Side-chain changes in an antibody Fv modelled against a Microcystis aeruginosa dioxygenase domain

The target was an Fe2OG dioxygenase domain-containing protein from Microcystis aeruginosa, possibly a single domain of it, with this sequence: MIKILKQKEAIPNNYRPETCLINKYLENSRLGLHQDNTEKNLKAPIISISLGATGIFQIGGFTRSDPIKEINLESGTILILSGEDRMRFHGLKKITNGQKRINLTIRQIYF

The starting binder was an antibody Fv with these heavy and light variable domains: VH: QVQLQQSGAELVKPGASVKLSCKASGYTSTEYFMNWVRQRPEQGLEWIGWILFFAGVTQYNEKFKGKATLTTDTSSSTAYMQLSRLTSEDSAVYFCARDDFLLDKYYWGQGTLVTVSA VL: DIVMTQSPATLSVTPGDRVSLSCRASQSISNELHWYQQKSHESPRLLIKYASTLESGIPSRFSGSGSGSDFTLSINSVEPEDVGVYYCQNPDLQGITFGAGTKLELK

Predicted structure:
């Protein structure tokens, strides 16, 4: 996967996947709007892999009050937050088309 | 019903490396976690790590970082574990264990005996 | 890291006995606990999922209970074929852990 993303120039050639956070979502699970602005490395892309039920992903602007767009993250979807989008507010409203969703979030933290 | 077939027993010398395989019956396009588990003689089960079969994302037990390297070959439905810089402490049976997390289905291979002897 | 503590280490029984095996997690794991049986020279066999759900094909004399940090595997009438080692597992994908096992043997 990482080699393909580098070949397609979706992530930098020197990208180093250092951590993988796993989030499980059930029928009533949600993740409120938030901004990943406190991490040590704000330049490296975040790579999100969705498995299972469809997640209704919310992505907004650079303030909490900016308009929100909804994107369906179906099983097998790879979402990349890079460049300016790295600083947007985002969250997960709910899941649909299934009872369980797993999201894997890959980050480069230190290097 | 998925069946996992592991490679045959290995007899190796200290300092060598070995690459174990775990082949799943049939083909699937659905993601799953392939785990590896060590069991030393007369000992319990130790989780080594998992690999997400198609994406190739890995998670390792800290104890095995630098010892184990997990890979897959999606075209042959085979997962691999390479163990490096072997010592007598690495003599064990190594299991692969498949977690089809969306279906709550779990499958175990028959185990591969690795013996490290001078 | 979550530590799974099983007790007793060994349990000697007579066929027909009702037995209980304990597994304690170092912190709350909700119902995220599986029970495995391993017979000599075999792969582990899943018995119980999510603390209490009996796996398909497993005899009904096996049952699981508990939540949070204290879990129990029960066998209501032990049979000779139940000899083996029983492991609890926290299947947390951030880091999977096993207990040290309880050996069930015949007197």
């Amino acid at each position: 996967m990482i080699k393909i993303l580098k070949q397609k120039e979706a992530i930098p050639n020197n990208y180093r996947p250092e951590t993988c956070l796993i989030n499980k979502y059930l029928e009533n699970s949600r993740l409120g709007l938030h901004q990943d602005n406190t991490e040590k490395n704000l330049k490296a892309p975040i790579i999100s892999i969705s498995l299972g039920a469809t997640g209704i992903f919310q992505i907004g602007g650079f303030t909490r009050s900016d308009p929100i767009k909804e994107i369906n993250l179906e099983s097998g979807t790879i979402l990349i937050l890079s460049g300016e989008d790295r600083m947007r507010f985002h969250g997960l409203k709910k899941i649909t088309n299934g009872q369980k969703r797993i999201n894997l979030t890959i980050r480069q933290i230190y290097f | 019903q998925v069946q996992l077939q592991q490679s045959g027993a290995e007899l190796v010398k200290p300092g060598a490396s070995v690459k174990l395989s775990c082949k799943a019956s049939g083909y699937t396009s659905t993601e799953y976690f392939m785990n590896w588990v060590r069991q030393r003689p007369e000992q319990g089960l130790e989780w080594i790590g998992w690999i997400l079969f198609f994406a190739g994302v890995t998670q390792y037990n800290e104890k095995f970082k630098g010892k184990a390297t997990l890979t897959t070959d999606t075209s042959s439905s085979t997962a691999y574990m390479q163990l490096s810089r072997l010592t007598s402490e690495d003599s064990a049976v190594y299991f692969c264990a498949r977690d089809d997390f969306l279906l709550d289905k779990y499958y175990w291979g028959q185990g591969t005996l690795v013996t490290v002897s001078a | 890291d979550i530590v799974m503590t099983q007790s007793p280490a060994t349990l000697s029984v007579t066929p027909g006995d009702r037995v209980s095996l304990s597994c304690r997690a170092s912190q709350s794991i909700s119902n995220e606990l599986h029970w495995y049986q391993q017979k000599s020279h075999e792969s582990p066999r899943l018995l119980i999922k999510y603390a209490s759900t009996l796996e398909s094909g497993i005899p009904s004399r096996f049952s699981g209970s508990g939540s949070g940090s204290d879990f129990t595997l029960s066998i209501n009438s032990v049979e000779p074929e139940d000899v083996g080692v029983y492991y609890c597992q926290n299947p947390d994908l951030q880091g999977i852990t096993f207990g040290a096992g309880t050996k069930l043997e015949l007197k």

Residues are numbered sequentially along each chain. The prefixes H: and L: mark the binder's heavy and light chains, and unprefixed residues belong to the target. All structures and binding effects described here were computed rather than measured, and would need confirming by experiment.

The site lay mainly on β-strands, where Leu21, Ile22, Leu51, Ile102, Leu104 and Ile106 formed a hydrophobic surface bordered by Lys24 and the loop residues Gly52 and Lys100. In the starting model, H:Trp50, H:Leu52 and H:Val57 of CDR-H2 covered part of this surface, joined by H:Phe101 and H:Leu102 of CDR-H3. From CDR-L3, L:Leu93 and L:Gln94 met Ile22. Salt bridges linked H:Asp104 to Lys100 and L:Glu32 to Lys24. Each trial was made from, and compared with, the best design so far, called the baseline.

Trial 1. Together, H:Q59S, H:L102Y and L:L93I left a predicted weaker binder. In CDR-H3, tyrosine kept the leucine's contact with Gly52 but not with Lys100. The CDR-H2 serine gave up a marginal contact with Cys20, while the CDR-L3 isoleucine reached Ile102 as well as Ile22. The whole pose shifted, bringing some new contacts but separating H:Trp50 from Ile22 and H:Leu52 from Leu104, and breaking the backbone hydrogen bond from H:Phe101 to Lys100. No single change could be blamed, and the starting design remained the baseline.

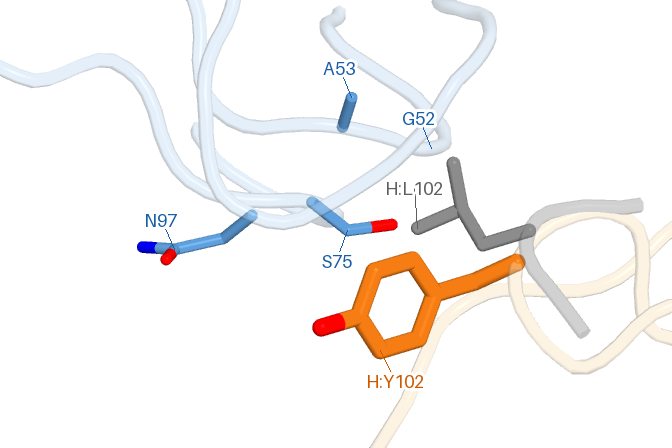
H:L102Y near Gly52, Ala53, Ser75 and Asn97, with the old binder laid onto the new pose; in all close-ups the old side chain is gray, the new one orange and the target's residues blue. The close-ups each come from a single predicted structure, whose polar contacts are dashed; the text counts only contacts that most of the models share.

Trial 2. The single change H:L102P was likely an improvement. Proline lay against Gly52 and Lys100, as leucine had. Around it, H:Phe33 gained Leu51, H:Phe101 gained Arg101, and L:Tyr50 formed a hydrogen bond to Lys100. The H:Phe101 backbone bond to that lysine was lost, as was packing of H:Leu52 on Leu104 and of L:Leu93 on Ile22. Proline restricts the backbone, so it may have held CDR-H3 in a shape that suited the site. This design became the baseline.

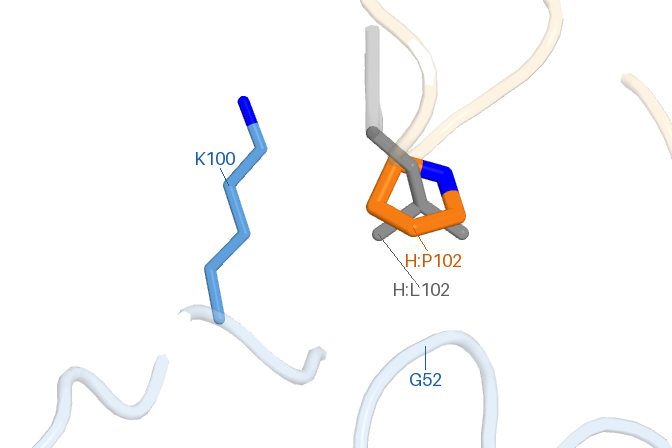
H:L102P beside Gly52 and Lys100.

Trial 3. In the H:F101E variant, the modelled interaction with the target was weakened. The phenylalanine had nestled among Leu51, Lys100, Arg101 and Ile102. Glutamate formed salt bridges with Lys24 and Lys100 and a backbone hydrogen bond to Lys100, but of the old packing it kept only Ile102. Ion pairs with flexible surface lysines apparently could not repay the loss of an aromatic ring on a hydrophobic patch, and the change was discarded.

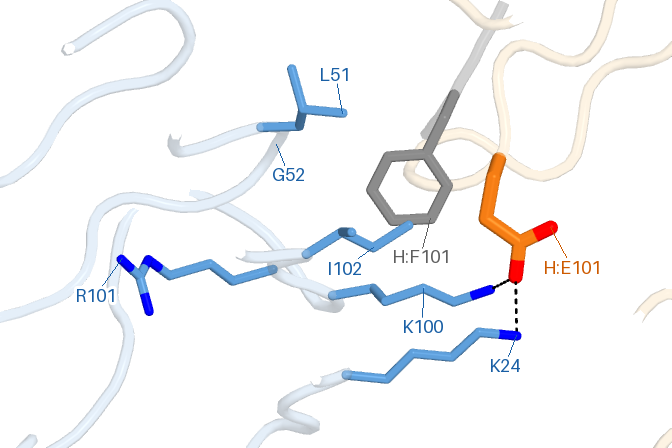
H:F101E among Lys24, Leu51, Gly52, Lys100, Arg101 and Ile102.

Trial 4. H:F33W, in CDR-H1, was predicted to make the Fv bind worse. Tryptophan touched Leu51 and Ile102 just as phenylalanine had, so its larger ring found no new partner. Meanwhile, L:Gln94 lost its hydrogen bond to the Ile22 backbone. The extra bulk may have disturbed the fit, although the contacts did not establish this. Phenylalanine was retained.

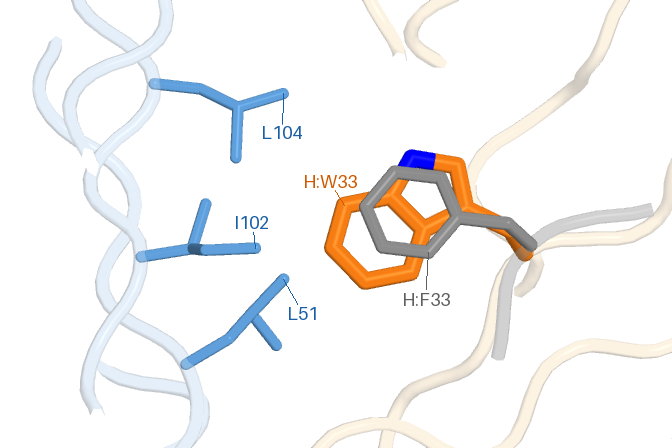
H:F33W with Leu51, Ile102 and Leu104.

Trial 5. After H:T30N, H:F53I and L:L93R, computed affinity stood above that of the baseline. None of the new side chains made a firm contact. Position H:30 lost a faint touch on Met1, H:53 had no lasting partner before or after, and arginine at L:93 only grazed Ile22 and Ile102, like the leucine before it. The gains appeared elsewhere, as H:Glu31 settled against Ser75 with a hydrogen bond and H:Phe33 extended to Leu104. The benefit therefore seemed indirect and could not be assigned to one change. All three were carried into the new baseline.

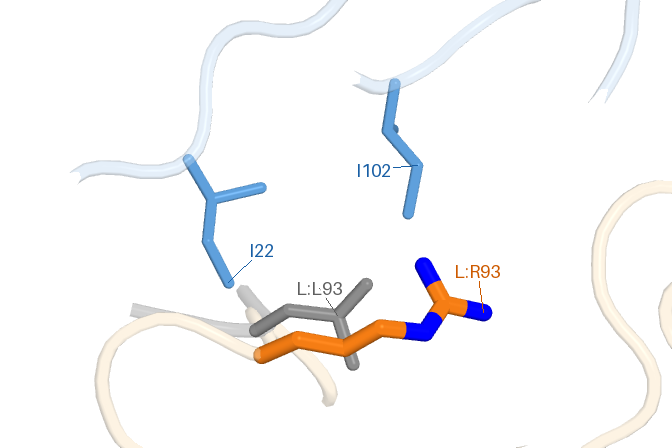
L:L93R near Ile22 and Ile102.

Trial 6. L:D92S was judged neutral for predicted binding. The CDR-L3 aspartate had formed a salt bridge with Lys24, whereas serine made no lasting contact. The bridge evidently added little, perhaps because L:Glu32 also paired with that lysine and because exposed charges are well solvated by water. With nothing gained, the baseline was kept.

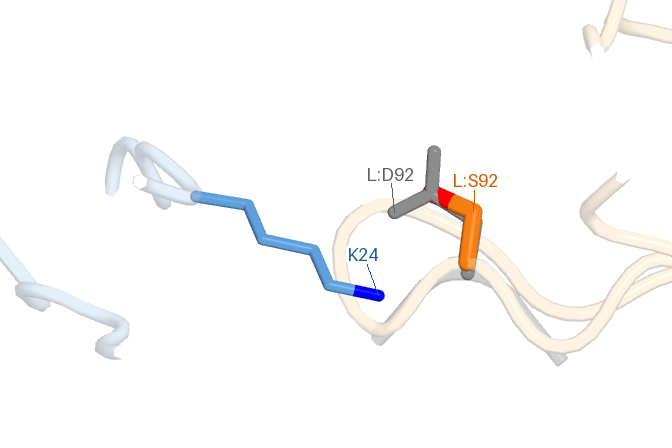
L:D92S opposite Lys24.

Trial 7. H:F101W left the Fv a weaker binder in the model. Tryptophan preserved the contacts with Leu51, Lys100, Arg101 and Ile102, but not the one that phenylalanine made with Gly52 in this baseline. H:Phe33 also came away from Leu104, and L:Asp92 from Lys24. Aromatic character alone was thus insufficient, and the fused ring was probably too broad for the space. The change was not adopted.

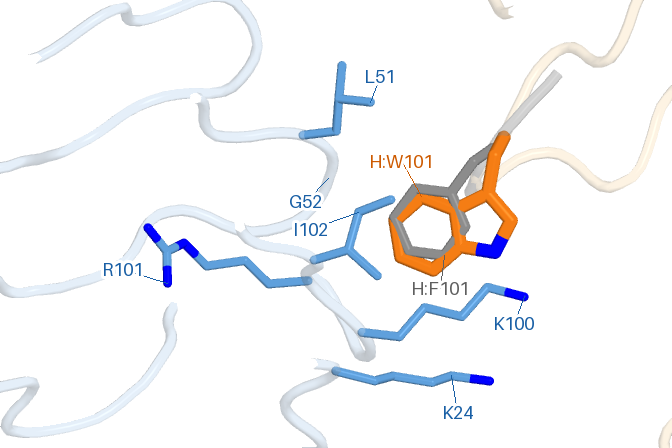
H:F101W among Lys24, Leu51, Gly52, Lys100, Arg101 and Ile102.

Trial 8. L:Q94M was likely to make no real difference. Glutamine had hydrogen-bonded to the backbone of Cys20 and Ile22, while methionine lay against Leu21 and Ile22 instead. Contact between H:Trp50 and Ile22 disappeared, along with the L:Asp92 salt bridge. This strand offers both polar backbone groups and nonpolar side chains, and one mode of contact seemed to compensate for the other. Glutamine stayed in the baseline.

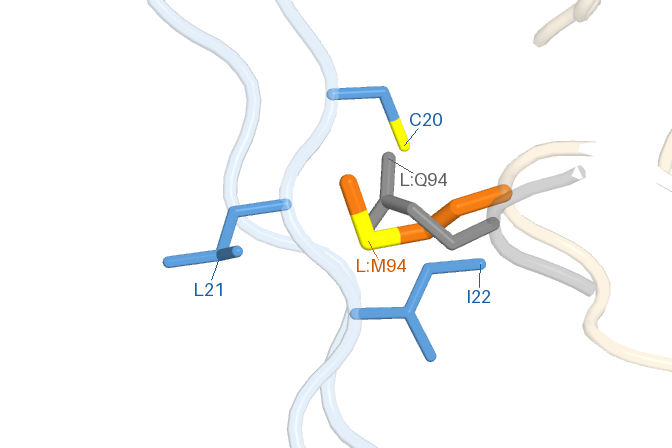
L:Q94M alongside Cys20, Leu21 and Ile22.

Trial 9. With H:L52F, the predicted interaction was weakened. Phenylalanine met the same residues as leucine, Leu51 and Leu104. However, its CDR-H2 neighbour H:Phe54 lost Ile49 and Leu51, and H:Glu31 no longer rested against Ser75, with only a new contact between H:Val57 and Cys20 in return. The ring probably crowded adjacent side chains off the hydrophobic surface, and leucine was kept.

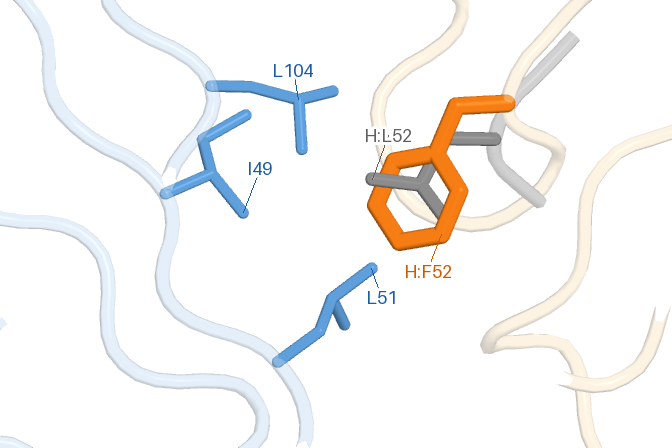
H:L52F with Ile49, Leu51 and Leu104.

Trial 10. The combination of H:E31D, H:F101L and L:Y50L was predicted to make the Fv bind much worse. The shorter aspartate kept the hydrogen bond to Ser75 but not the packing. Leucine at H:101 no longer reached Gly52 or Arg101, and leucine at L:50, in CDR-L2, could not hydrogen-bond to Lys100. Nearby, H:Phe33 lost Ile102, H:Leu52 lost Leu104 and H:Pro102 lost Lys100. Given the earlier sensitivity of H:101, removal of its ring was a plausible contributor, though it was not isolated here. All three changes were dropped.

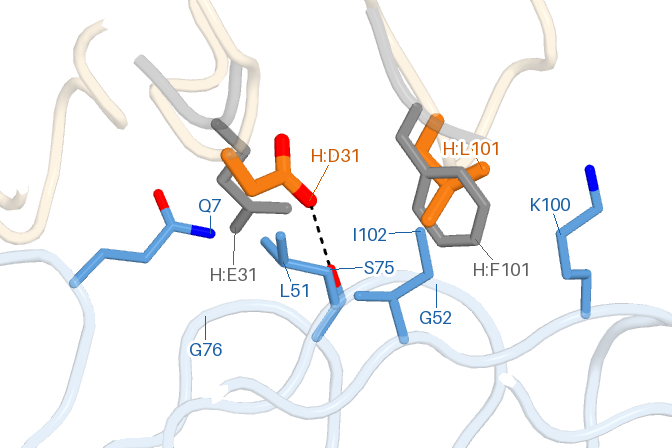
H:F101L and H:E31D with Gln7, Leu51, Gly52, Ser75, Gly76, Lys100 and Ile102.

Trial 11. Expected affinity after L:Y50F stood about level with that of the baseline. Without the hydroxyl, the hydrogen bond to Lys100 vanished and the ring merely brushed the lysine. The L:Asp92 salt bridge was also absent. Neither polar contact appeared essential, which suggested that loss of this hydrogen bond alone did not explain the preceding result. The baseline was unchanged.

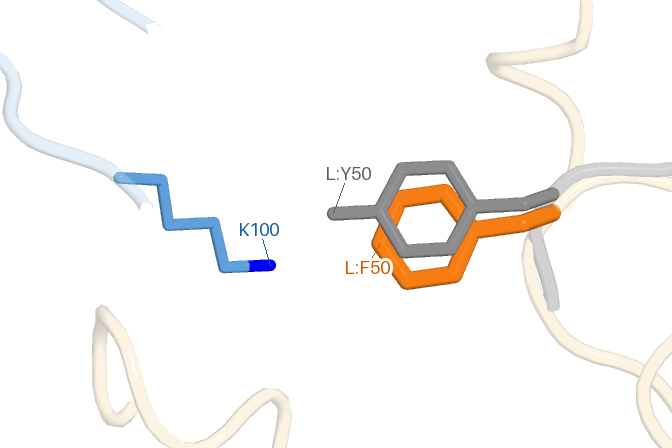
L:Y50F next to Lys100.

Trial 12. H:F54M was rated neutral for computed binding. Phenylalanine had covered Ile49, Leu51, Gly76 and Ile78, and methionine kept all but Leu51. H:Leu52 exchanged its contact with Leu104 for one with Ile49. A flexible nonpolar side chain seemed to serve this patch as well as a ring, but it offered no advantage and was not carried forward.

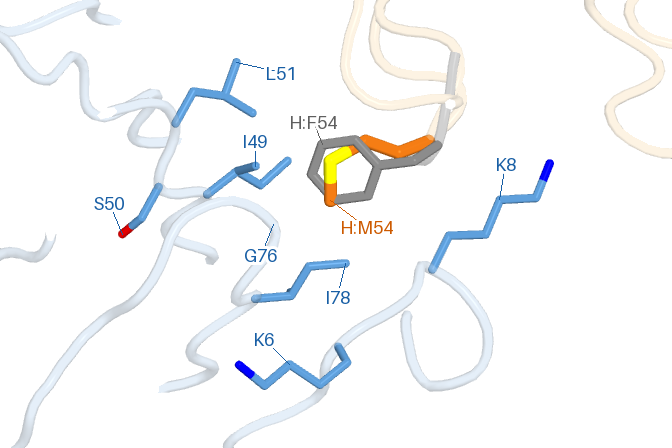
H:F54M with Lys6, Lys8, Ile49, Ser50, Leu51, Gly76 and Ile78.

Trial 13. H:N30S, H:F54M and H:F101L together left a far weaker predicted binder. The complex could not be modelled with confidence, so no new contacts could be interpreted. H:Asn30 had had no stable partner, and H:F54M had been tolerated alone. Suspicion therefore fell on H:F101L, which was shared with Trial 10, although thinning both hydrophobic patches at once may also have mattered. The variant was set aside.

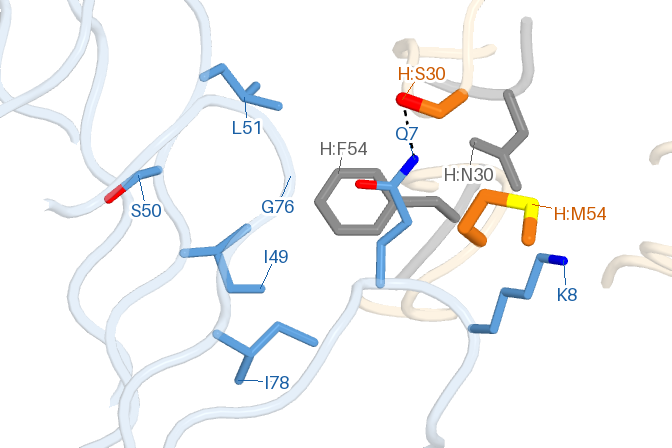
H:F54M and H:N30S with Gln7, Lys8, Ile49, Ser50, Leu51, Gly76 and Ile78.

Trial 14. The set H:F101D, L:Y50W and L:D92Q was likely a severe setback. Aspartate paired with Lys100 and touched Ile102, but abandoned Leu51, Gly52 and Arg101. Tryptophan at L:50 replaced a hydrogen bond with glancing contacts on Lys24 and Lys100, and glutamine at L:92 lost the Lys24 salt bridge. H:Pro102 left Lys100 for Leu51 and Ile102. Since both light-chain polar contacts had been dispensable before, the charge at H:101 was the likeliest cause, in keeping with Trial 3, though the bulky tryptophan could not be excluded. None of the changes was kept.

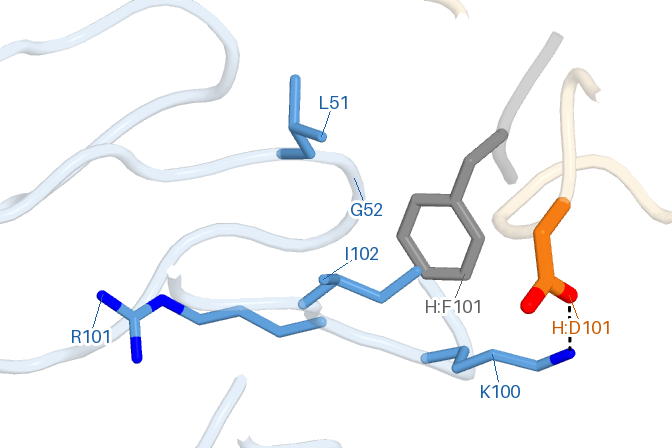
H:F101D among Leu51, Gly52, Lys100, Arg101 and Ile102.

Trial 15. In the variant carrying H:E31I, H:L52V and H:P102E, the computed interaction was weakened. Isoleucine traded the Ser75 hydrogen bond for nonpolar contact with Leu51, Ser75 and Gly76. The shorter valine scarcely reached Leu51 and Leu104, and glutamate at H:102 touched Gly52 but not Lys100, despite their opposite charges. H:Phe33 also lost Leu104, and the light chain lost polar contacts with both lysines. New contacts at Ile49, Ile102 and Ile22 apparently did not offset the looser centre. The individual effects could not be separated, and the baseline stood.

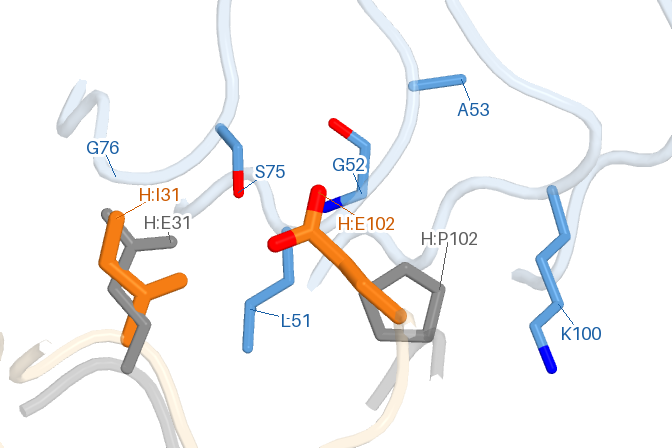
H:E31I and H:P102E with Leu51, Gly52, Ala53, Ser75, Gly76 and Lys100.

Trial 16. L:Q94E was predicted to make the Fv bind no differently. Glutamate, similar in shape to glutamine, kept a hydrogen bond to the Ile22 backbone and rested against that residue. The bond to Cys20 was lost, as expected of a carboxylate that cannot donate hydrogen bonds. H:Trp50 left Ile22, and L:Tyr50 and L:Asp92 released their lysines, all at little apparent cost. The position again looked permissive, and glutamine was retained.

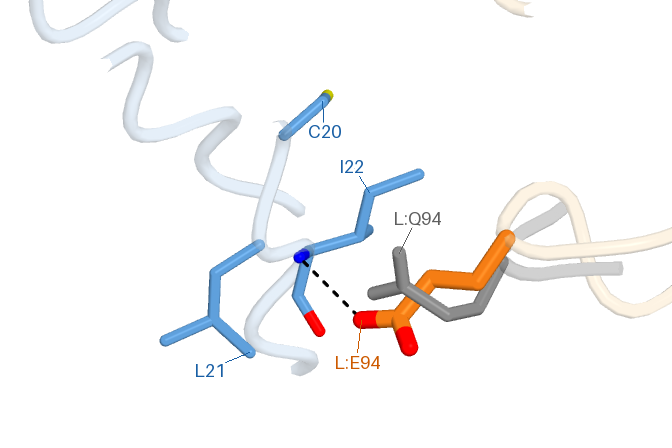
L:Q94E alongside Cys20, Leu21 and Ile22.

Trial 17. After H:P102Q, predicted affinity was roughly level with that of the baseline. Glutamine kept Gly52, gave up Lys100 and formed a hydrogen bond to Ser75. H:Phe101 regained its backbone bond to Lys100 but lost Gly52, amid other small exchanges. Proline was therefore not uniquely suitable, and the new hydrogen bonds may have made up for any lost rigidity. The change was not taken up.

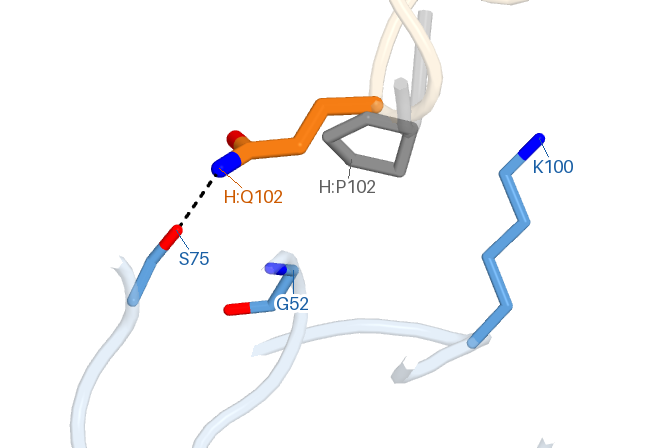
H:P102Q with Gly52, Ser75 and Lys100.

Trial 18. H:F101Y was scored as neutral for modelled binding. Tyrosine kept the ring against Leu51, Lys100, Arg101 and Ile102, and added a hydrogen bond to the Arg101 backbone while losing Gly52. As the only tolerated replacement at this position, it suggested that a six-membered aromatic ring was the feature that mattered. Phenylalanine remained in place.

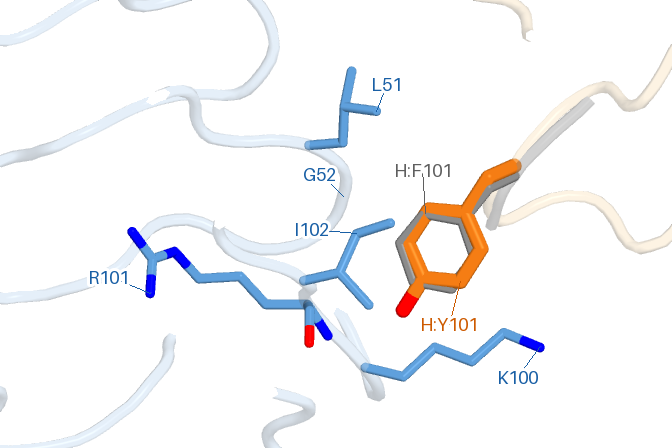
H:F101Y among Leu51, Gly52, Lys100, Arg101 and Ile102.

The best design overall was that of Trial 5, carrying H:T30N, H:F53I, H:L102P and L:L93R. It was predicted to bind better than the starting Fv, through a confidently modelled interface that also included a framework hydrogen bond from H:Thr74 to Lys8.

Its sequences were: VH: QVQLQQSGAELVKPGASVKLSCKASGYTSNEYFMNWVRQRPEQGLEWIGWILIFAGVTQYNEKFKGKATLTTDTSSSTAYMQLSRLTSEDSAVYFCARDDFPLDKYYWGQGTLVTVSA VL: DIVMTQSPATLSVTPGDRVSLSCRASQSISNELHWYQQKSHESPRLLIKYASTLESGIPSRFSGSGSGSDFTLSINSVEPEDVGVYYCQNPDRQGITFGAGTKLELK

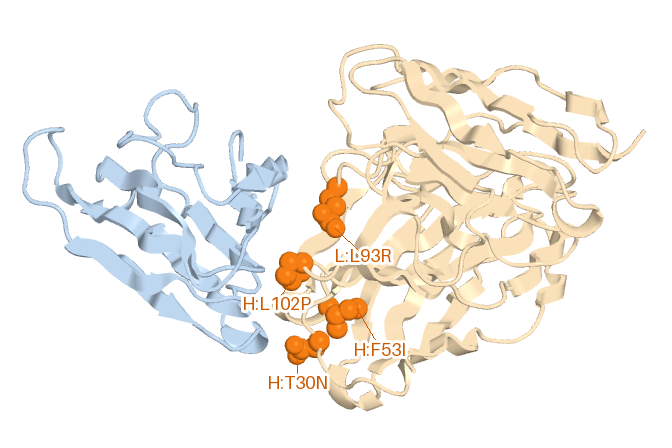
The final complex, with the target in pale blue, the binder in pale orange and the side chains that differ from the start as orange spheres.

Overall, the predictions favoured closely fitted nonpolar cover of Leu51, Ile102 and Leu104. They called for phenylalanine or tyrosine at H:101, and preferred phenylalanine at H:33 and leucine at H:52 to larger replacements. The adjoining patch at Ile49 and Ile78 accepted phenylalanine or methionine at H:54, while proline or glutamine at H:102 suited the loop at Gly52. The rim was more forgiving, since L:94 accepted glutamine, glutamate or methionine, and the bonds from L:92 and L:50 to the lysines were dispensable. H:Trp50, H:Val57, H:Asp104 and L:Glu32 also contacted the target but were never varied. The predictions argued against oversized rings at the centre, against leucine at H:101 (tested only in combinations), and against trading that position's aromatic packing for a salt bridge.